A tryptophan on one of its strands is the most distinctive residue of the site used here on iron(II) transport protein A, a bacterial protein. A nanobody designed against that site was varied one trial at a time, with each variant made from the running best and compared with it. All structures and changes in binding came from a computational model, and none was measured.

The target sequence: MREVLPLDKLDEGEKGKVVDIVGGKGFRMRLVQLGIIPGVEVKIAKSAVLGCPLMVEVNNARIALGRGVASRIWVEKIE

The starting nanobody: DVQLQASGGGSVQAGGSLRLSCVASQNIDSFQALGWYRQVPGSQRERVALIVGLTILYAGSVEGRFTISRDNAKNSIYLQMNNLKPEDSAVYYCRAYNPSDYWGQGTQVTVSS

Residues are numbered sequentially along each chain, not by an antibody scheme. At the start, the target's tryptophan, W74, was surrounded by the binder's Q32 and A33 (CDR1), V52 (CDR2) and Y97 (CDR3). Q32 also hydrogen-bonded to it and touched the target's V22, while Y97 reached the target's P6. In CDR2, L54 and T55 hydrogen-bonded to the target's D20, and L50 and L57 met a hydrophobic patch formed by the target's V4 and V19. Framework residues E46 and R47 lay against the target's N-terminus.

Trial 1 made G53S/T55S in CDR2, and the mutant looked like a step backward in predicted binding. G53 had only grazed the target's D20 and V22, whereas serine rested against both and hydrogen-bonded to R28 and the I21 backbone. S55 kept the hydrogen bonds to D20 but, lacking threonine's methyl group, lost V19. The binder's R47 also left the target's M1. The lost nonpolar contact may have outweighed the new bonds, though the substitutions were not tested separately.

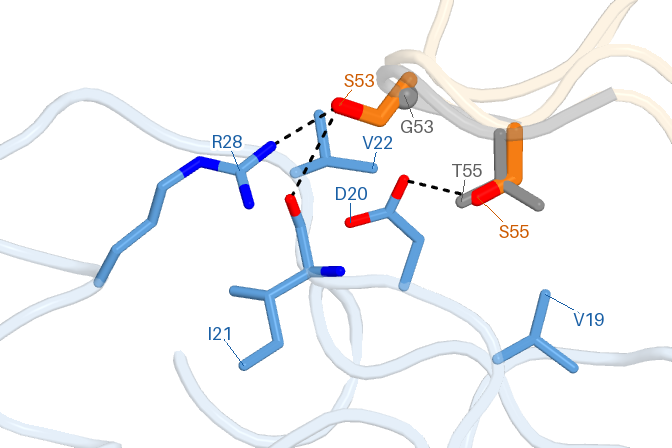
G53S/T55S beside target residues V19, D20, I21, V22 and R28, with old side chains in gray, new ones in orange and the target's residues in blue. Here and below, any dashes link polar atoms that lie close in one sampled model; the text counts only contacts that most of the models share.

Trial 2 tested P99E in CDR3, which was predicted to be a stronger binder of the target. Neither proline nor glutamate made a lasting contact there. Elsewhere, the binder's R47 gave up M1 but formed a salt bridge with the target's E76, and its R95 gained a hydrogen bond to the target's V4 backbone. Removing proline's backbone constraint may have let the binder settle differently. P99E was carried forward.

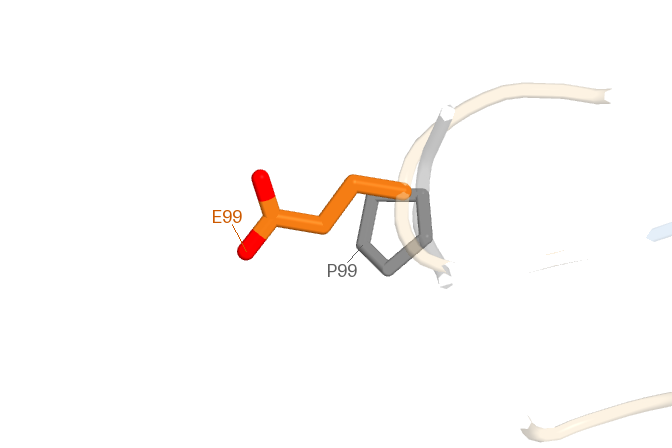
P99E, with no target residue near enough to be drawn.

Carrying A33N/G53V/Y97W in trial 3, the binder was expected to bind far worse than the running best. N33 still touched the target's W74, V53 reached D20, V22 and W74, and W97 held W74 but lost P6. The binder's V52 picked up V4, but Q32 lost both its packing and its hydrogen bond with W74, and R47 lost its bond to the target's R2 backbone. Enlarging several neighbors of the tryptophan at once may have crowded Q32 out.

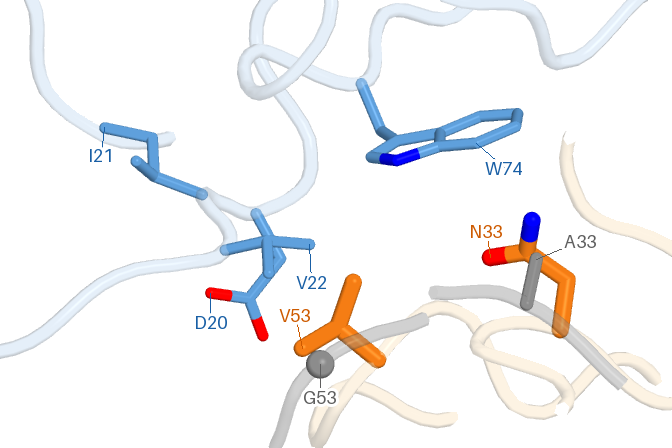
A33N and G53V with target residues D20, I21, V22 and W74.

Trial 4 brought V52A in CDR2, and honestly, the prediction looked like a large step backward. Valine had lain against the target's W74. With alanine, the model could not place the binder reliably, so there were no new contacts to read. Removing two methyl groups probably left a gap beside the indole ring.

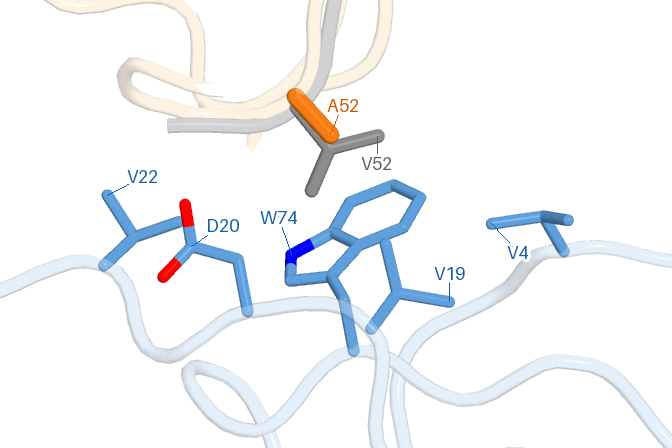
V52A laid onto the earlier design's pose, with target residues V4, V19, D20, V22 and W74.

As a variant of the running best, N98A/S100R in trial 5 was a stronger binder by prediction. Neither CDR3 position held a steady contact with the target before or after, so the contacts did not explain the gain. Both substitutions were carried forward, joining P99E.

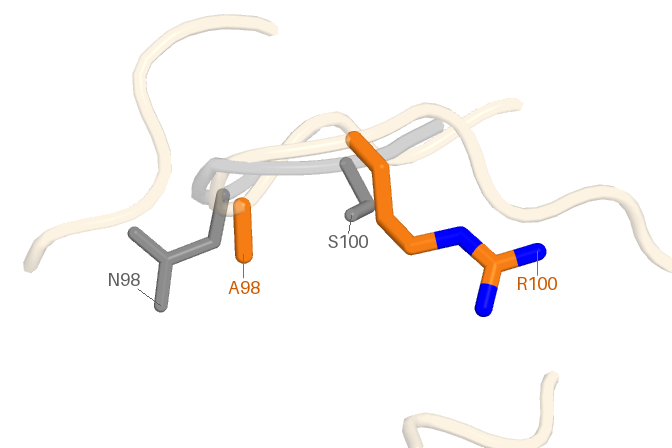
N98A/S100R, with no target residue close enough to show.

With G53A in trial 6, the binder was predicted to bind like the running best. The added methyl group turned a glancing approach to the target's D20 and V22 into real contact. There was evidently room for a side chain here, but this one brought no clear benefit, and glycine stayed.

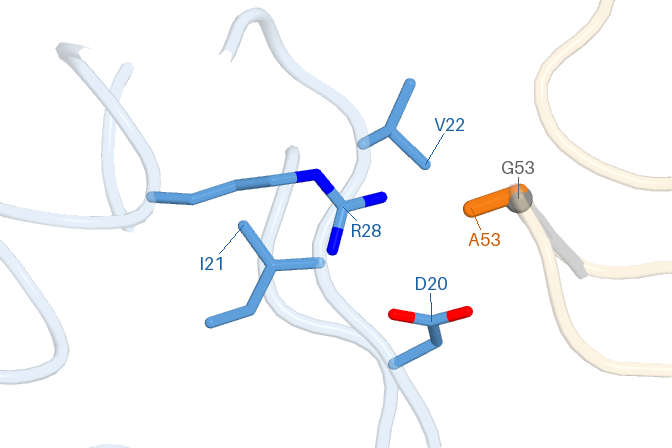
G53A near target residues D20, I21, V22 and R28.

The Y97F mutant of trial 7 looked like a wash in the model. Phenylalanine lay against the target's P6 and W74 just as tyrosine had. This suggested that the aromatic ring did the work at this CDR3 position and that the hydroxyl was dispensable. Tyrosine was retained.

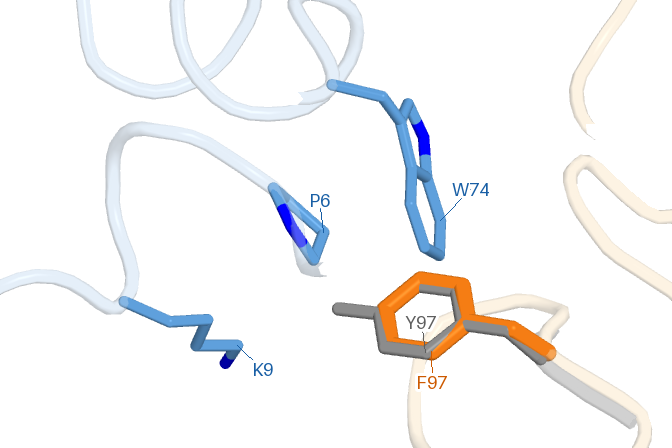
Y97F with target residues P6, K9 and W74.

Trial 8 tested L57V in CDR2, giving a weaker predicted binder. Leucine had spanned the target's V4 and V19, but valine, one carbon shorter, lost V4 and only brushed V19. Being hydrophobic was apparently not enough, since the side chain also had to reach across the patch.

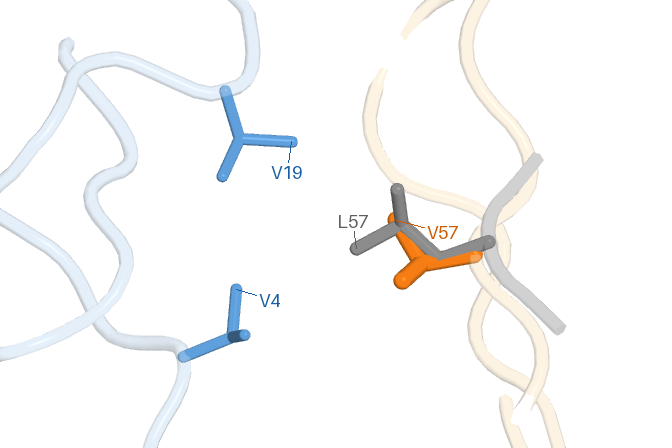
L57V beside target residues V4 and V19.

Carrying L57R/Y97W in trial 9, the binder was computed to bind far worse. R57 kept the target's V19, lost V4 and formed a salt bridge with E76. W97 added the target's K9 to P6 and W74, and the binder's Q32 reached R72. However, the R47 salt bridge to E76 and the R95 bond to the V4 backbone both disappeared. The new arginine may simply have taken R47's partner while uncovering a hydrophobic spot. Y97W could also have contributed, as it was present in trial 3 too.

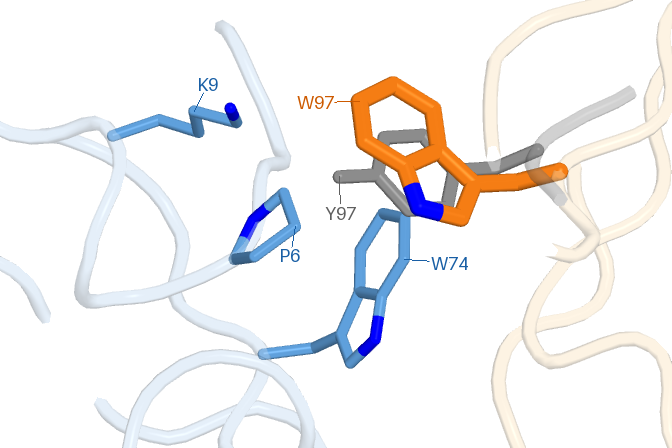
Y97W with target residues P6, K9 and W74.

Trial 10 combined Q32W/V52Y/Y97L, and the modelled result looked like a major step backward. All three original residues had touched the target's W74, and the variant yielded no trustworthy binding arrangement. Two bulky rings had replaced smaller side chains while the existing ring was removed, which plausibly spoiled the fit around the tryptophan. No single substitution could be blamed.

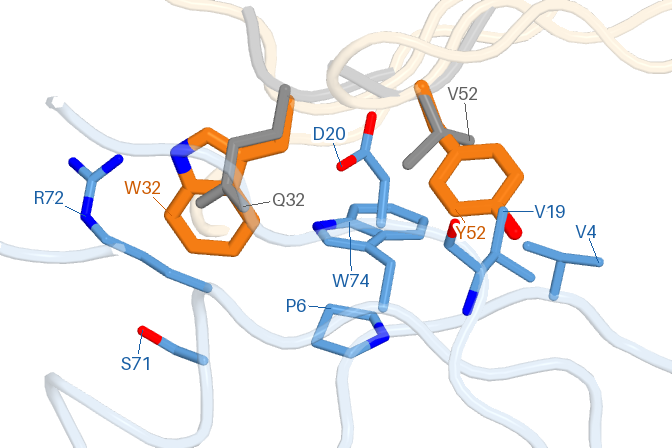
Q32W and V52Y laid onto the earlier design's pose, among target residues including V19, D20, R72 and W74.

As a variant of the running best, G53H/T55Q/Y97F in trial 11 was predicted to be a weaker binder. H53 touched the target's D20 and hydrogen-bonded to R28, F97 kept tyrosine's contacts, and the binder's R95 reached W74. Q55 stayed against V19 and D20 but lost threonine's backbone and side-chain hydrogen bonds to D20. Since Y97F alone had been neutral, suspicion fell on the CDR2 pair, with those lost bonds a likely cost.

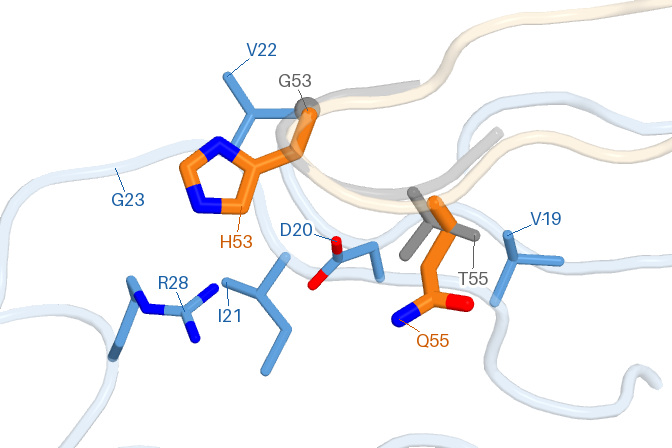
G53H and T55Q with target residues V19, D20, I21, V22 and R28.

With Q32L/G53S/L54H in trial 12, the binder was expected to bind much worse. L32 still met the target's V22 and W74, but its hydrocarbon side chain could not hydrogen-bond to the tryptophan. S53 touched D20 and V22 and bonded to the I21 backbone, while H54 preserved the backbone bond to D20. The missing bond to W74 was the most visible loss, although this combination could not establish it as the cause.

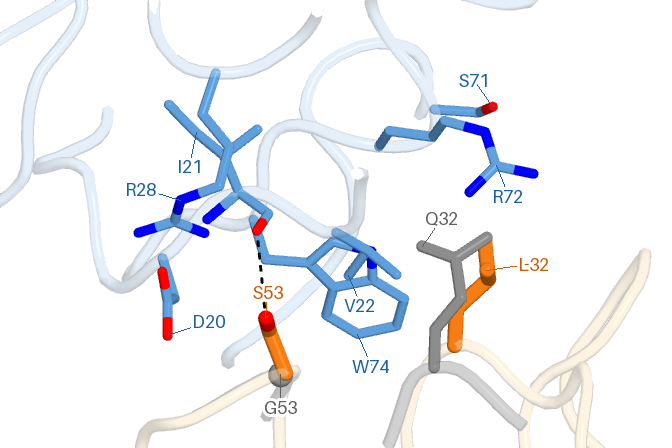
Q32L and G53S with target residues D20, I21, V22, R72 and W74.

Trial 13 made D29S in CDR1, and honestly, it looked like a wash in predicted binding. Neither aspartate nor serine engaged the target steadily, which fit the small effect of removing the charge. The substitution was not kept.

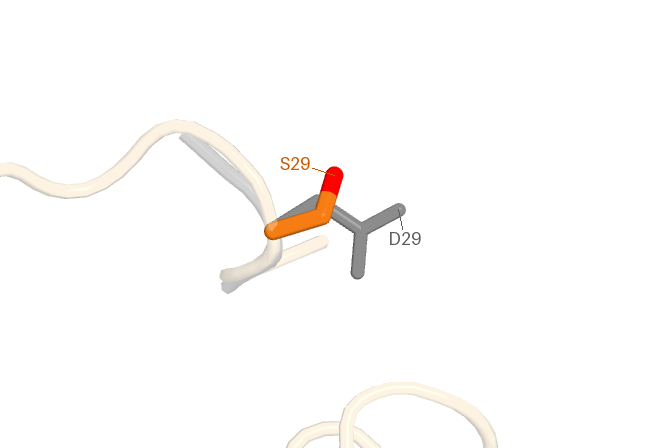
D29S, with no target residue within drawing range.

In trial 14, G53V/L54K was an equally effective binder according to the model. V53 settled against the target's D20, I21 and V22, and the binder's V52 gained V19. K54 kept the backbone bond to D20 but put a positive charge near the target's R28. Better packing and charge repulsion may have cancelled, or neither may have mattered much. The running best stood.

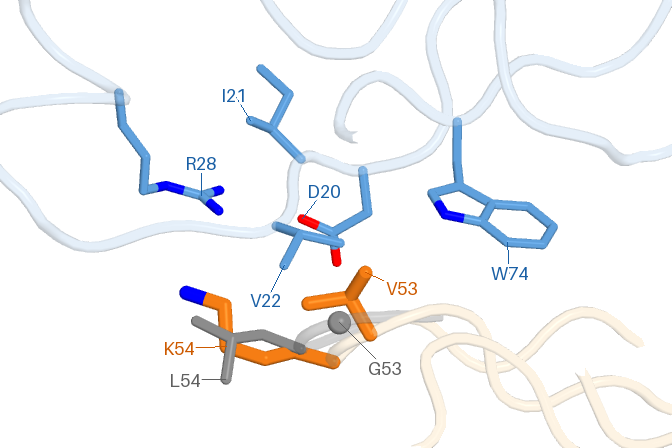
G53V/L54K with target residues D20, I21, V22, R28 and W74.

Carrying V52I/G53A in trial 15, the binder was predicted to bind worse than the running best. I52 touched the target's W74 as valine had, and A53 again met D20 and V22. No lost contact explained the decline, but G53A alone had been neutral, which pointed toward isoleucine. Together with V52A, this suggested a space closely matched to valine.

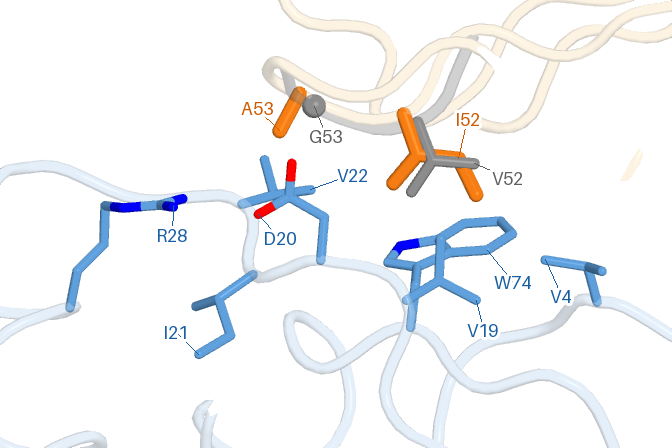
V52I/G53A with target residues V4, V19, D20, V22 and W74.

The A33D mutant of trial 16 looked like a large step backward in the prediction. Alanine's methyl group had sat against the target's W74, and with aspartate no dependable complex emerged. A carboxylate is both larger and costly to strip of water, so it probably suited this close, nonpolar contact poorly.

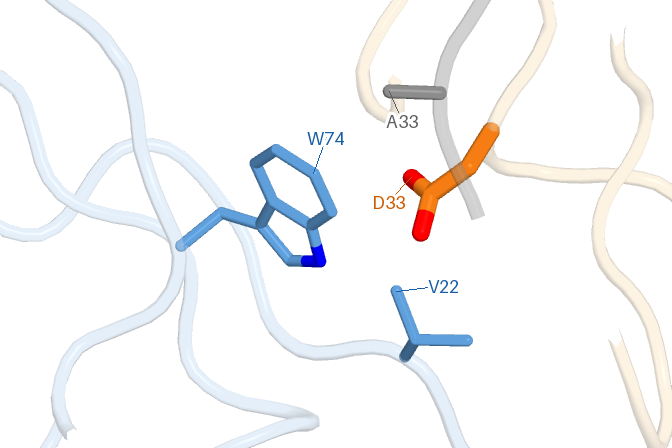
A33D beside target residues V22 and W74.

Trial 17 paired Q32S/V52I, producing a far weaker predicted binder. S32 still touched the target's W74 but lost the hydrogen bond to it and the contact with V22. I52 held W74 and added V19. Serine was polar like glutamine but presumably too short to do its job, and isoleucine, already suspect, may have added to the loss.

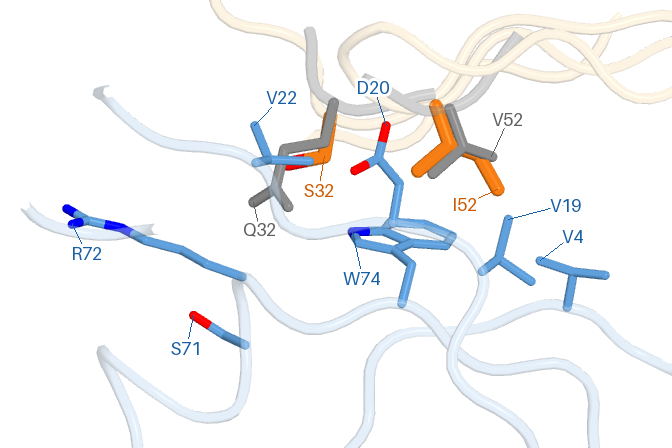
Q32S/V52I with target residues V19, D20, V22, R72 and W74.

With L34M/G53F/L54R in trial 18, the binder was computed to bind better than the running best. F53 lay against the target's D20 and V22, which glycine had scarcely reached. R54 kept the backbone bond to D20, and position 34 in CDR1 made no lasting target contact as either leucine or methionine. The broad ring may have covered the surface more fully, but smaller residues had reached the same partners without a gain, and no substitution was isolated. All three were carried forward.

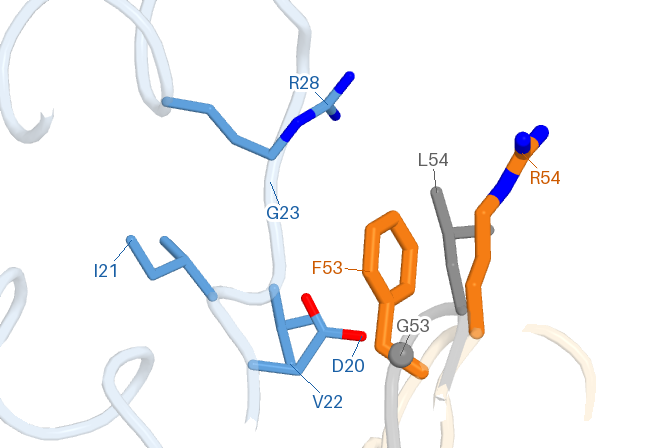
G53F and L54R with target residues D20, I21, V22, G23 and R28.

Trial 19 tested Q32L alone, and the mutant looked like a large step backward in predicted binding. Leucine stayed against the target's W74 but lost the hydrogen bond and the V22 contact. In trial 12 it had kept V22 and that variant still fared badly, so the shared loss was the bond to W74. Glutamine's amide therefore seemed to supply something that hydrophobic contact could not replace.

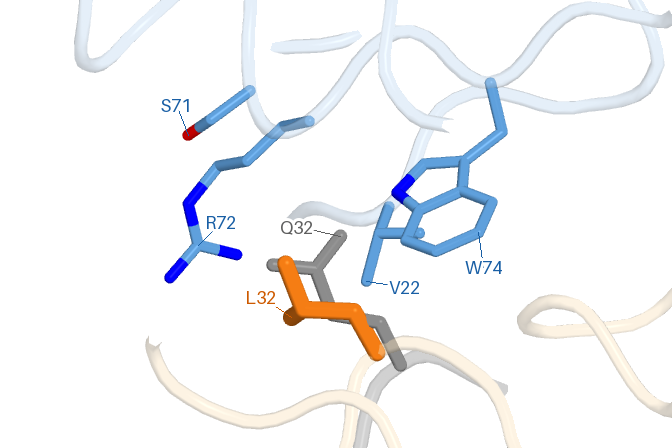
Q32L with target residues V22, S71, R72 and W74.

The overall best was the design from trial 18, carrying L34M/G53F/L54R/N98A/P99E/S100R. It had a confidently modelled interface and was predicted to bind far better than the start.

Its sequence: DVQLQASGGGSVQAGGSLRLSCVASQNIDSFQAMGWYRQVPGSQRERVALIVFRTILYAGSVEGRFTISRDNAKNSIYLQMNNLKPEDSAVYYCRAYAERDYWGQGTQVTVSS

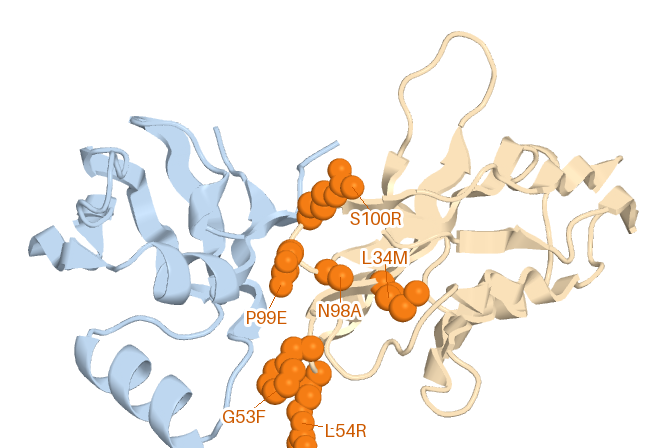
The whole final complex, with the target in pale blue, the binder in pale orange and the side chains that differ from the start as orange spheres.

Against this target, the predictions favored a close fit around W74. On the binder, that meant glutamine at 32 for its reach and hydrogen bond, a small alanine at 33, valine at 52, and tyrosine or phenylalanine at 97. Along the neighboring target surface, they favored threonine at 55, which both bonded to D20 and touched V19, and leucine at 57 to span V4 and V19. The best design also used L50 against V4, R47 to hold E76 and the R2 backbone, and R95 to bond to the V4 backbone.

The room for change lay at the margins. Position 53 accepted nonpolar side chains, with phenylalanine in the best design, and position 54 bonded through its backbone whichever side chain it carried. Positions 98 to 100 gave predicted gains without steady target contacts of their own. The predictions disfavored a negative charge at 33, resizing 52, shortening 57 and giving up the hydrogen bonds at 32 or 55. Tryptophan at 97 and arginine at 57 appeared only in combinations that fared badly, and new polar contacts did not rescue variants that had lost established ones.